# Minibinder substitutions against hemerythrin

The target is hemerythrin from Hydrogenophilaceae.

Target sequence: MANDKSGFTPLEWRPQLAVGHEKIDKDHKRLIELINEVQSLFVTHASMGVLTLALDALHDYTRDHFAREESVMRKIDYPHFHKHAQAHETLVRRLNDLTEKILLAHSQQTSADSLPKENKEALLQLLRDWLIHHVIQEDLKMRDYLLGAAV

Starting minibinder: SEEEEERDAELLREADRLTRRYRRLVARFAAAGDDDEERARLAAEIAAVVRELILVILARRRLYEAMRARRR

Structure prediction before any mutation:
């Protein structure tokens, strides 16, 4: 019997993900926790209220994190700032689109756990792809510039 | 803008109020035991609070999107 959670294994923080900025690295650790929490709530069929609060917390923290990251990039004159900020805008827009669909569907229903499966899977895949691609591929590029600014 | 930031703070306070009410209702629902009538009434109140909370959350997201667009 398959116990497949479809690639939603909990994400883990690893020292190799550190960009070398205390606040940004702390944010990334917290985002991993929030993403894992959202994944767990879908798997355990949490109530609509619990899921609503978790999705709101994830959205607010993501927004605040990107603002802090962009502030750091401006302070160090990060040459790829505009490309990086555009990636942030795209990710927030996609997160909003998927979470809004989930929240609206829940607000219109009388019973729990009838979310369209494809919306759930799309959100969880976005959250994992976002962490993998954004942190590993884009945020780690800042590491060299952050070290230079600290010297 | 200052007006948009004040509106966001107002919505955040409303979300906090709704979250506290939601948690109180859930605690009462859990404490109701086998009282089917009270559990049904509480479930309806919980659903209403969650719907209202969703509306506030989405209003804040619309406001955030508008604020980002103006910064460009």
């Amino acid at each position: 019997m398959a116990n497949d959670k479809s690639g939603f294994t909990p994400l883990e923080w690893r020292p190799q993900l550190a960009v070398g900025h205390e606040k940004i690295d702390k944010d990334h650790k917290r985002l991993i926790e929030l993403i894992n929490e959202v994944q767990s709530l879908f798997v355990t069929h949490a109530s609509m209220g619990v899921l609503t609060l978790a999705l709101d917390a994830l959205h607010d923290y993501t927004r605040d994190h990107f603002a802090r990251e962009e502030s750091v990039m401006r302070k160090i004159d990060y040459p790829h700032f505009h490309k990086h900020a555009q990636a942030h805008e795209t990710l927030v827009r996609r997160l909003n689109d998927l979470t809004e669909k989930i929240l609206l569907a829940h607000s219109q229903q009388t019973s729990a756990d009838s979310l369209p499966k494809e919306n759930k899977e799309a959100l969880l895949q976005l959250l994992r792809d976002w962490l993998i691609h954004h942190v590993i591929q884009e945020d780690l590029k800042m590491r060299d510039y952050l070290l230079g600014a600290a010297v | 803008s200052e007006e948009e930031e004040e509106r966001d703070a107002e919505l955040l306070r409303e979300a906090d109020r709704l979250t506290r009410r939601y948690r109180r209702l859930v605690a009462r629902f859990a404490a109701a035991g086998d009282d089917d009538e009270e559990r049904a009434r509480l479930a309806a109140e919980i659903a209403a609070v969650v719907r209202e909370l969703i509306l506030v959350i989405l209003a804040r997201r619309r406001l955030y999107e508008a604020m980002r667009a103006r910064r460009r």

All structures and all gains or losses in binding described here are computed, and none has been checked by experiment.

## Arg60 to Leu

The first mutant replaces Arg60, in the binder's second helix, with Leu. The arginine forms a salt bridge with target Asp60 and lies near the like-charged target Arg63. Predicted affinity falls sharply. The mutant has no reliable docked position, probably because leucine removes the salt bridge and puts a nonpolar group beside a charged surface.

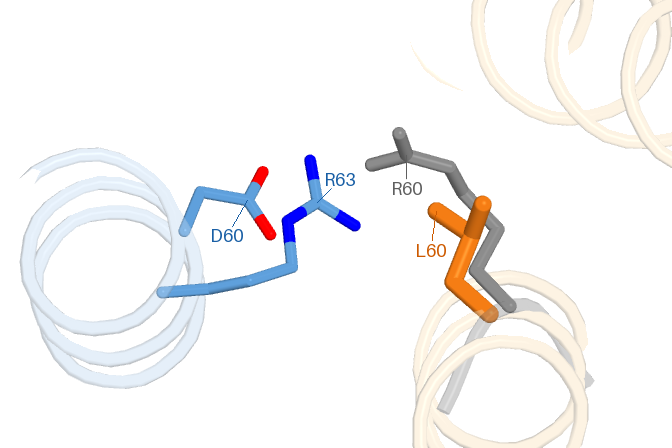
Arg60 to Leu, overlaid on the earlier pose near target Asp60 and Arg63, with the old side chain gray, the new one orange and target residues blue. Throughout, dashed lines are the polar contacts of just the one model drawn; only those that persist from model to model count as bonds in the text.

## Arg61 to His

The neighboring binder residue, Arg61, rests against target His59 and hydrogen-bonds to target Thr99. With His here, the design is expected to be a much weaker binder. Its placement becomes uncertain, perhaps because the short, mostly neutral histidine lacks arginine's reach and charge.

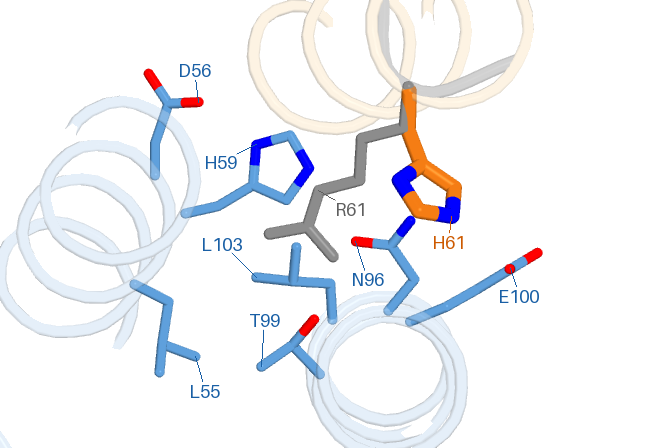
Arg61 to His, overlaid on the earlier pose near target His59 and Thr99.

## Ile57 to Lys

Binder Ile57, also in the second helix, packs against target Asp56. Substituting Lys is predicted to be very harmful, and no convincing complex emerges. Although lysine could in principle pair with the aspartate, the position seems to need isoleucine's compact, nonpolar bulk.

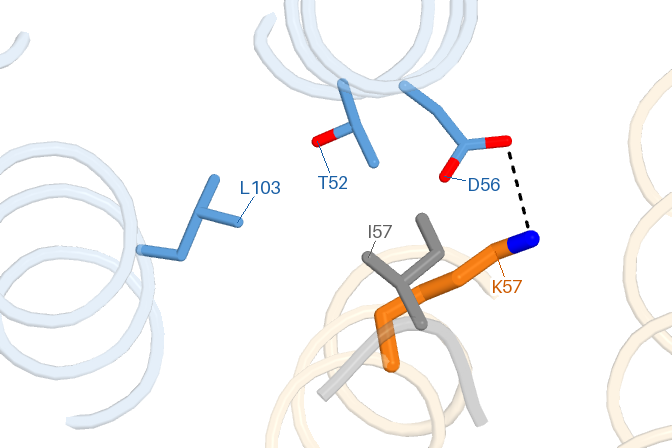
Ile57 to Lys, with target Thr52, Asp56 and Leu103.

## Val50 to Ala

Earlier in that helix, binder Val50 sits against target Met48 and Gly49. Trimming it to Ala is expected to reduce affinity greatly. The binder no longer docks in a well-defined way, which suggests that a methyl group is too small to fill this spot.

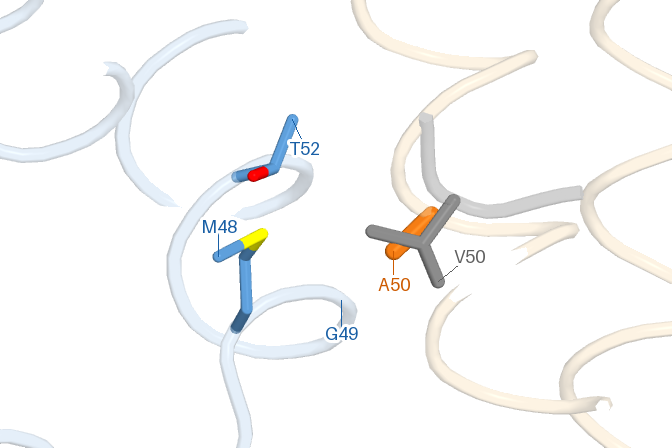
Val50 to Ala, with target Met48, Gly49 and Thr52.

## Arg61 to Ala

This mutant puts Ala in place of binder Arg61, the partner of target His59 and Thr99. Predicted affinity drops steeply, and the binding mode is unresolved. Alanine should fit easily, so the likely cause is the loss of arginine's packing and polar tip.

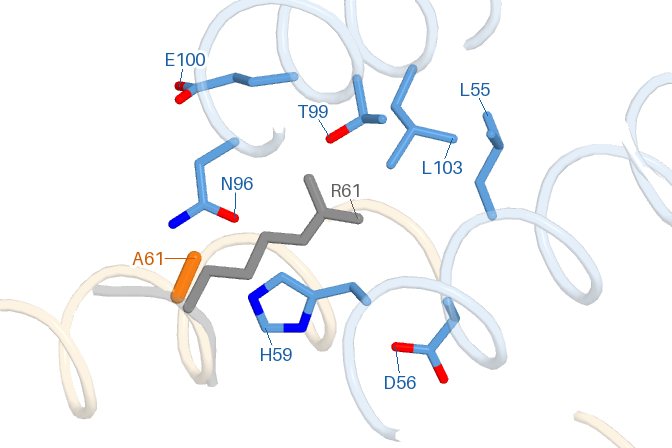
Arg61 to Ala, overlaid on the earlier pose near target His59 and Thr99.

## Arg61 to Tyr

Tyr offers a large ring and a hydroxyl where binder Arg61 meets target His59 and Thr99. The mutant is expected to be a far weaker binder, with no dependable pose. Size and hydrogen-bonding ability apparently cannot replace a flexible, positively charged chain.

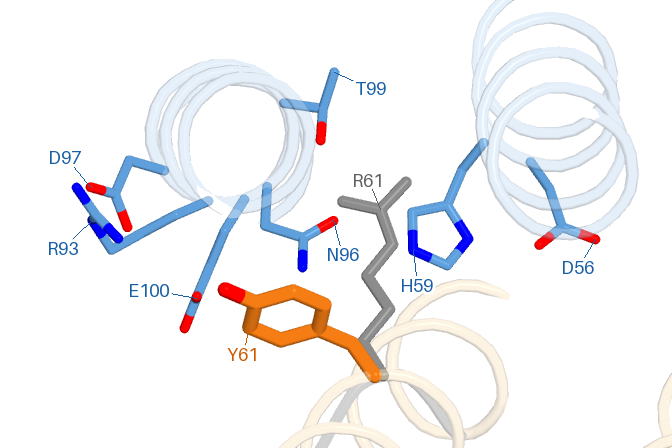
Arg61 to Tyr, overlaid on the earlier pose near target His59, Asn96 and Thr99.

## Tyr64 to Gln

Binder Tyr64, farther along the second helix, leans on target Arg63. Changing it to Gln is expected to enhance affinity, and this mutant becomes the working design. Glutamine keeps the packing and adds a hydrogen bond to Arg63, plausibly because its flexible amide can turn to meet the arginine.

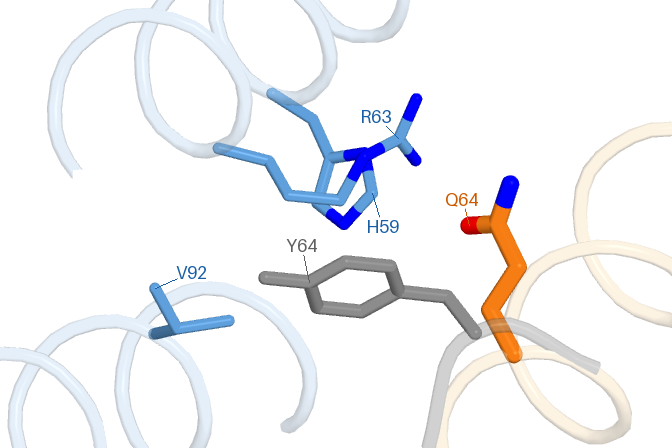
Tyr64 to Gln, with target His59, Arg63 and Val92.

## Arg51 to Pro and Arg60 to Lys

Two substitutions come together in the second helix. Binder Arg51 touches target Ser107, while binder Arg60 pairs with target Asp60 close to target Arg63. Predicted affinity rises, and both join the working design.

Pro51 still touches Ser107. Lys60 bridges to target Asp56 as well as Asp60 and is no longer close to Arg63. Elsewhere, binder Arg61 gains packing on target Asn96, and binder Glu65 pairs with Arg63 but approaches the like-charged target Glu89. Binder Gln64 loses its hydrogen bond to Arg63, and binder Arg72 its salt bridge to Glu89. Better charge matching by lysine is a reasonable explanation, but neither substitution is tested alone, so neither can take the credit.

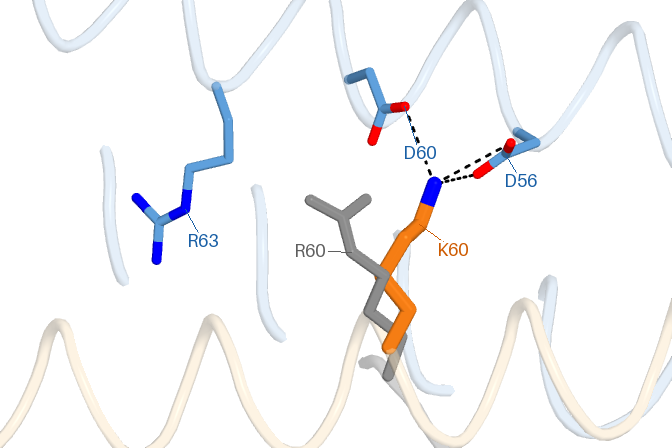
Arg60 to Lys, with target Asp56, Asp60 and Arg63.

## Arg61 to Trp

Binder Arg61 now contacts target His59 and Asn96 and still hydrogen-bonds to target Thr99. Replacing it with Trp is predicted to be severely harmful. The complex cannot be modelled with confidence, and the rigid, uncharged indole is probably a poor match for this polar site.

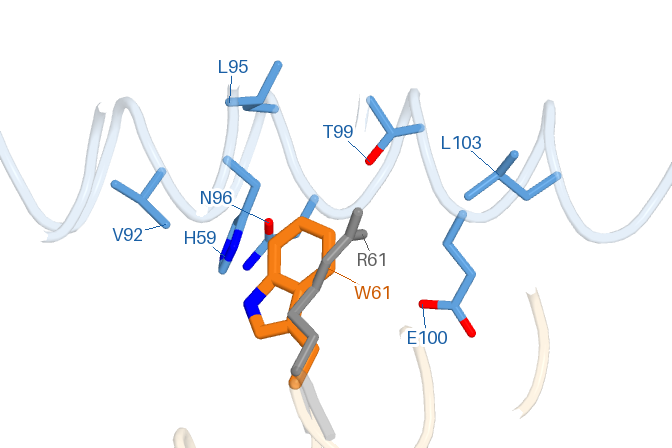
Arg61 to Trp, overlaid on the earlier pose near target His59, Asn96 and Thr99.

## Ala15 to Asn

Ala15, in the binder's first helix, has no lasting contact with the target. The Asn mutant is expected to be a weaker binder and is set aside. Asn15 hydrogen-bonds to target Asp56, but binder Arg61 stops packing on target Asn96 and binder Arg68 on target Arg63. The new bond may come at the cost of the second helix's fit.

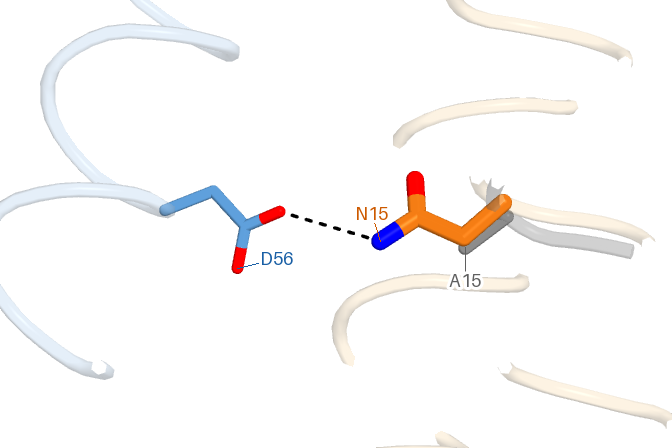
Ala15 to Asn, with target Asp56.

## Lys60 to Glu

Binder Lys60 forms salt bridges with target Asp56 and Asp60, and Glu reverses its charge. Predicted affinity plummets, leaving no credible pose. Repulsion from the aspartates is the likely cause, and together with the leucine result this points to a need for positive charge here.

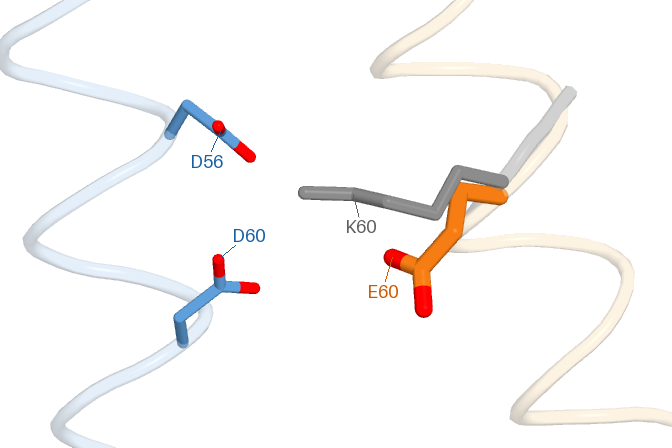
Lys60 to Glu, overlaid on the earlier pose near target Asp56 and Asp60.

## Ile57 to Lys and Arg62 to Asn

This mutant alters binder Ile57, which lies against target Asp56, and binder Arg62, which forms a salt bridge with target Glu100. The combination is expected to reduce affinity drastically, and the docking is unreliable. Lys57 alone had a similar effect in the starting design, so the cost of Asn62 is unknown.

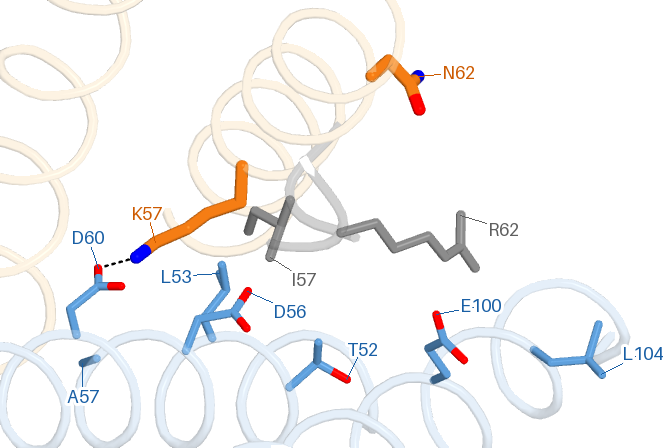
Ile57 to Lys and Arg62 to Asn, with target residues including Asp56 and Glu100.

## Arg68 to Glu

Late in the second helix, binder Arg68 packs against target Arg63 despite their like charges. Switching to Glu is predicted to be harmful, so Arg68 stays.

Glu68 does form a salt bridge with Arg63, but binder Glu65 loses its own. Glu65 also moves away from target Glu89 and hydrogen-bonds to target Asn96, while binder Gln64 regains its bond to Arg63. The new salt bridge may merely displace an existing one, though these contacts do not fully explain the result.

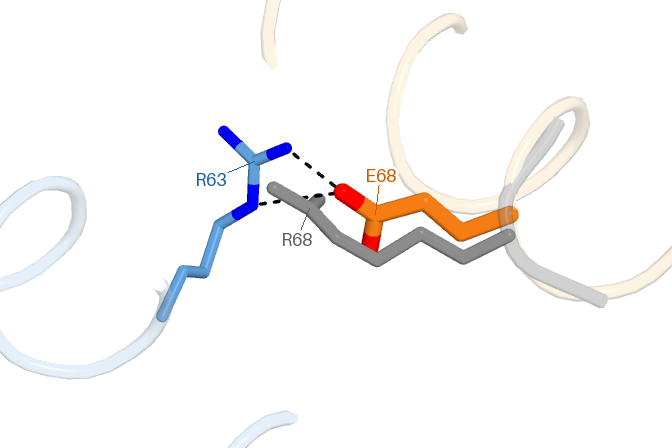
Arg68 to Glu, with target Arg63.

## Tyr22 to Phe

In the first helix, binder Tyr22 packs on target Gly49 and Leu53 and hydrogen-bonds to target Ser47 and the backbone of target Val50. With Phe, which lacks the hydroxyl, the design is expected to be a stronger binder, and the substitution is kept.

The hydrogen bonds disappear, but the ring packs against all of those residues, and binder Ile57 gains contact with target Thr52. This largely nonpolar patch seems to reward close packing more than hydrogen bonding.

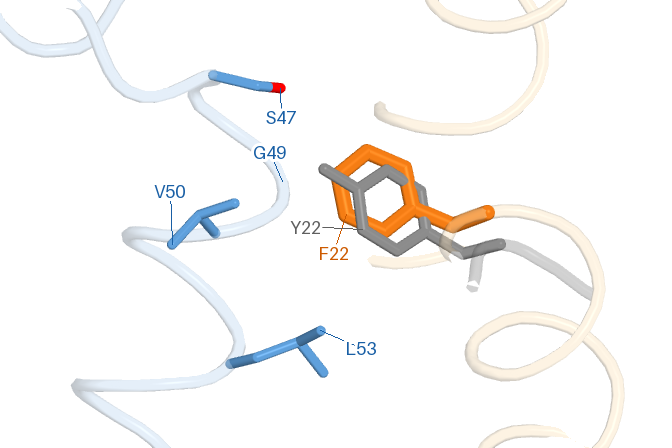
Tyr22 to Phe, with target Ser47, Gly49, Val50 and Leu53.

## Leu58 to Val

Binder Leu58, in the second helix, touches target Glu100, Leu103 and Leu104. Shortening it to Val is expected to enhance affinity, and Val58 enters the working design. It keeps the contacts with Glu100 and Leu104 and gives up Leu103. A smaller side chain may let the helices settle together, but the contacts show no clear cause.

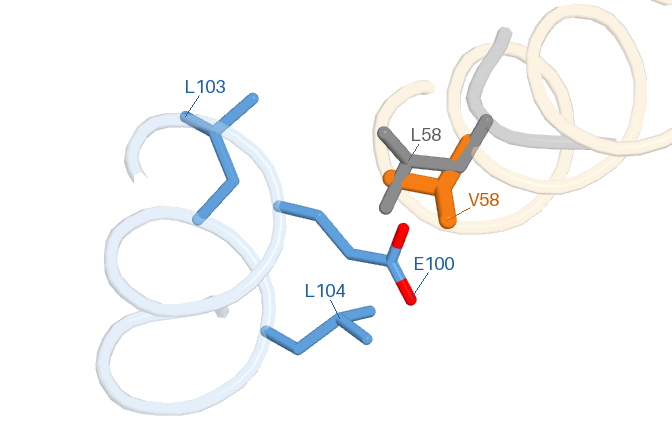
Leu58 to Val, with target Glu100, Leu103 and Leu104.

## Ala15 to Asn and Arg61 to Trp

Binder Ala15, previously without steady contacts, changes along with binder Arg61, which now forms a salt bridge with target Asp56 and packs on target His59 and Asn96. Predicted affinity falls a long way, and the pose is undetermined. Each substitution was unfavorable in an earlier design, tryptophan much more so, making it the likelier main cause.

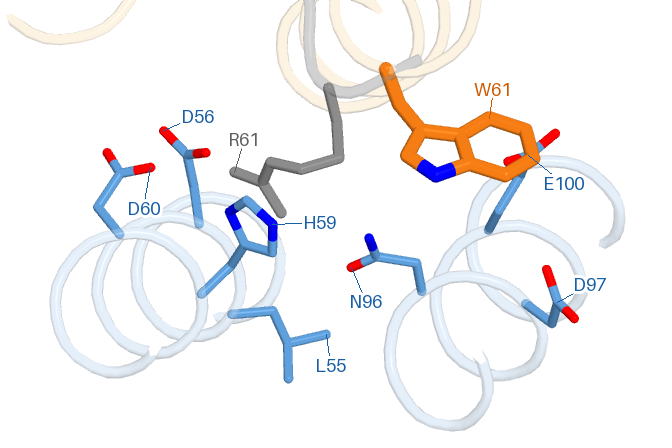
Arg61 to Trp, overlaid on the earlier pose near target Asp56, His59 and Asn96.

## Arg61 to Trp

Here Trp alone replaces binder Arg61, with its contacts to target Asp56, His59 and Asn96. This is predicted to be highly harmful, and the working design is unchanged. Again no trustworthy complex forms, so tryptophan does the damage without Asn15, probably through its bulk and the lost salt bridge.

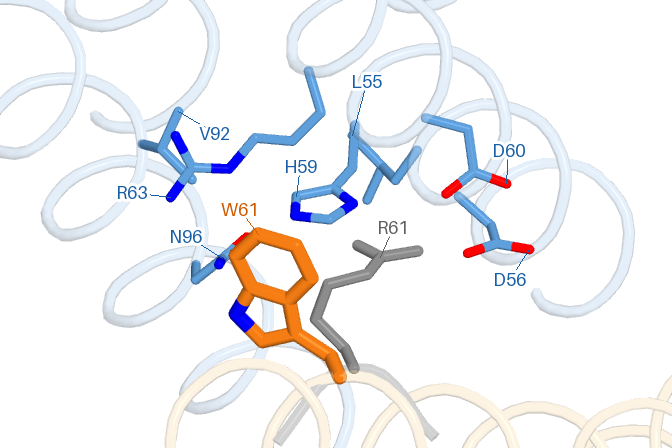
Arg61 to Trp, overlaid on the earlier pose near target Asp56, His59 and Asn96.

## The final design

The best design carries Tyr22 to Phe, Arg51 to Pro, Leu58 to Val, Arg60 to Lys and Tyr64 to Gln. It is expected to be a much stronger binder than the starting design, and its interface is modelled with confidence.

Final sequence: SEEEEERDAELLREADRLTRRFRRLVARFAAAGDDDEERARLAAEIAAVVPELILVIVAKRRLQEAMRARRR

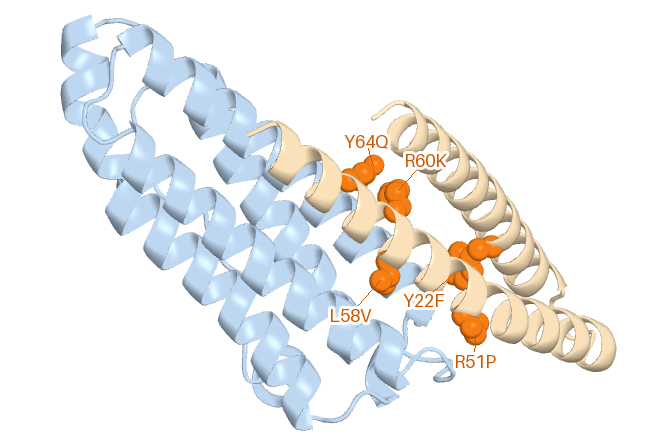
The final complex, with the target pale blue, the binder pale orange and the substituted side chains as orange spheres.

## What this target wants from a binder

At one end of the interface, the predictions favor close nonpolar packing. Binder Phe22 covers target Ser47, Gly49, Val50 and Leu53, and binder Val50 meets target Met48 and Gly49. Binder Ile57 rests on target Thr52 and Asp56, and binder Val58 on target Glu100 and Leu104. Binder Thr19, Leu53 and Ile54 add packing but are untested.

In the middle, the predictions favor long, positive side chains. Binder Lys60 and Arg61 both pair with target Asp56, and binder Arg62 with target Glu100. Arg61 also packs on target His59 and Asn96, and none of its tested replacements is tolerated.

At the far end, binder Glu65 pairs with target Arg63, and binder Arg68 and Arg72 with target Glu89. Gln is preferred to Tyr at binder position 64, although its hydrogen bond does not persist.

The predictions argue against shrinking binder Val50, putting lysine at 57, making 60 nonpolar or acidic, and replacing Arg61. They also disfavor Asn15 and Glu68, each of which gains a polar contact while others are lost.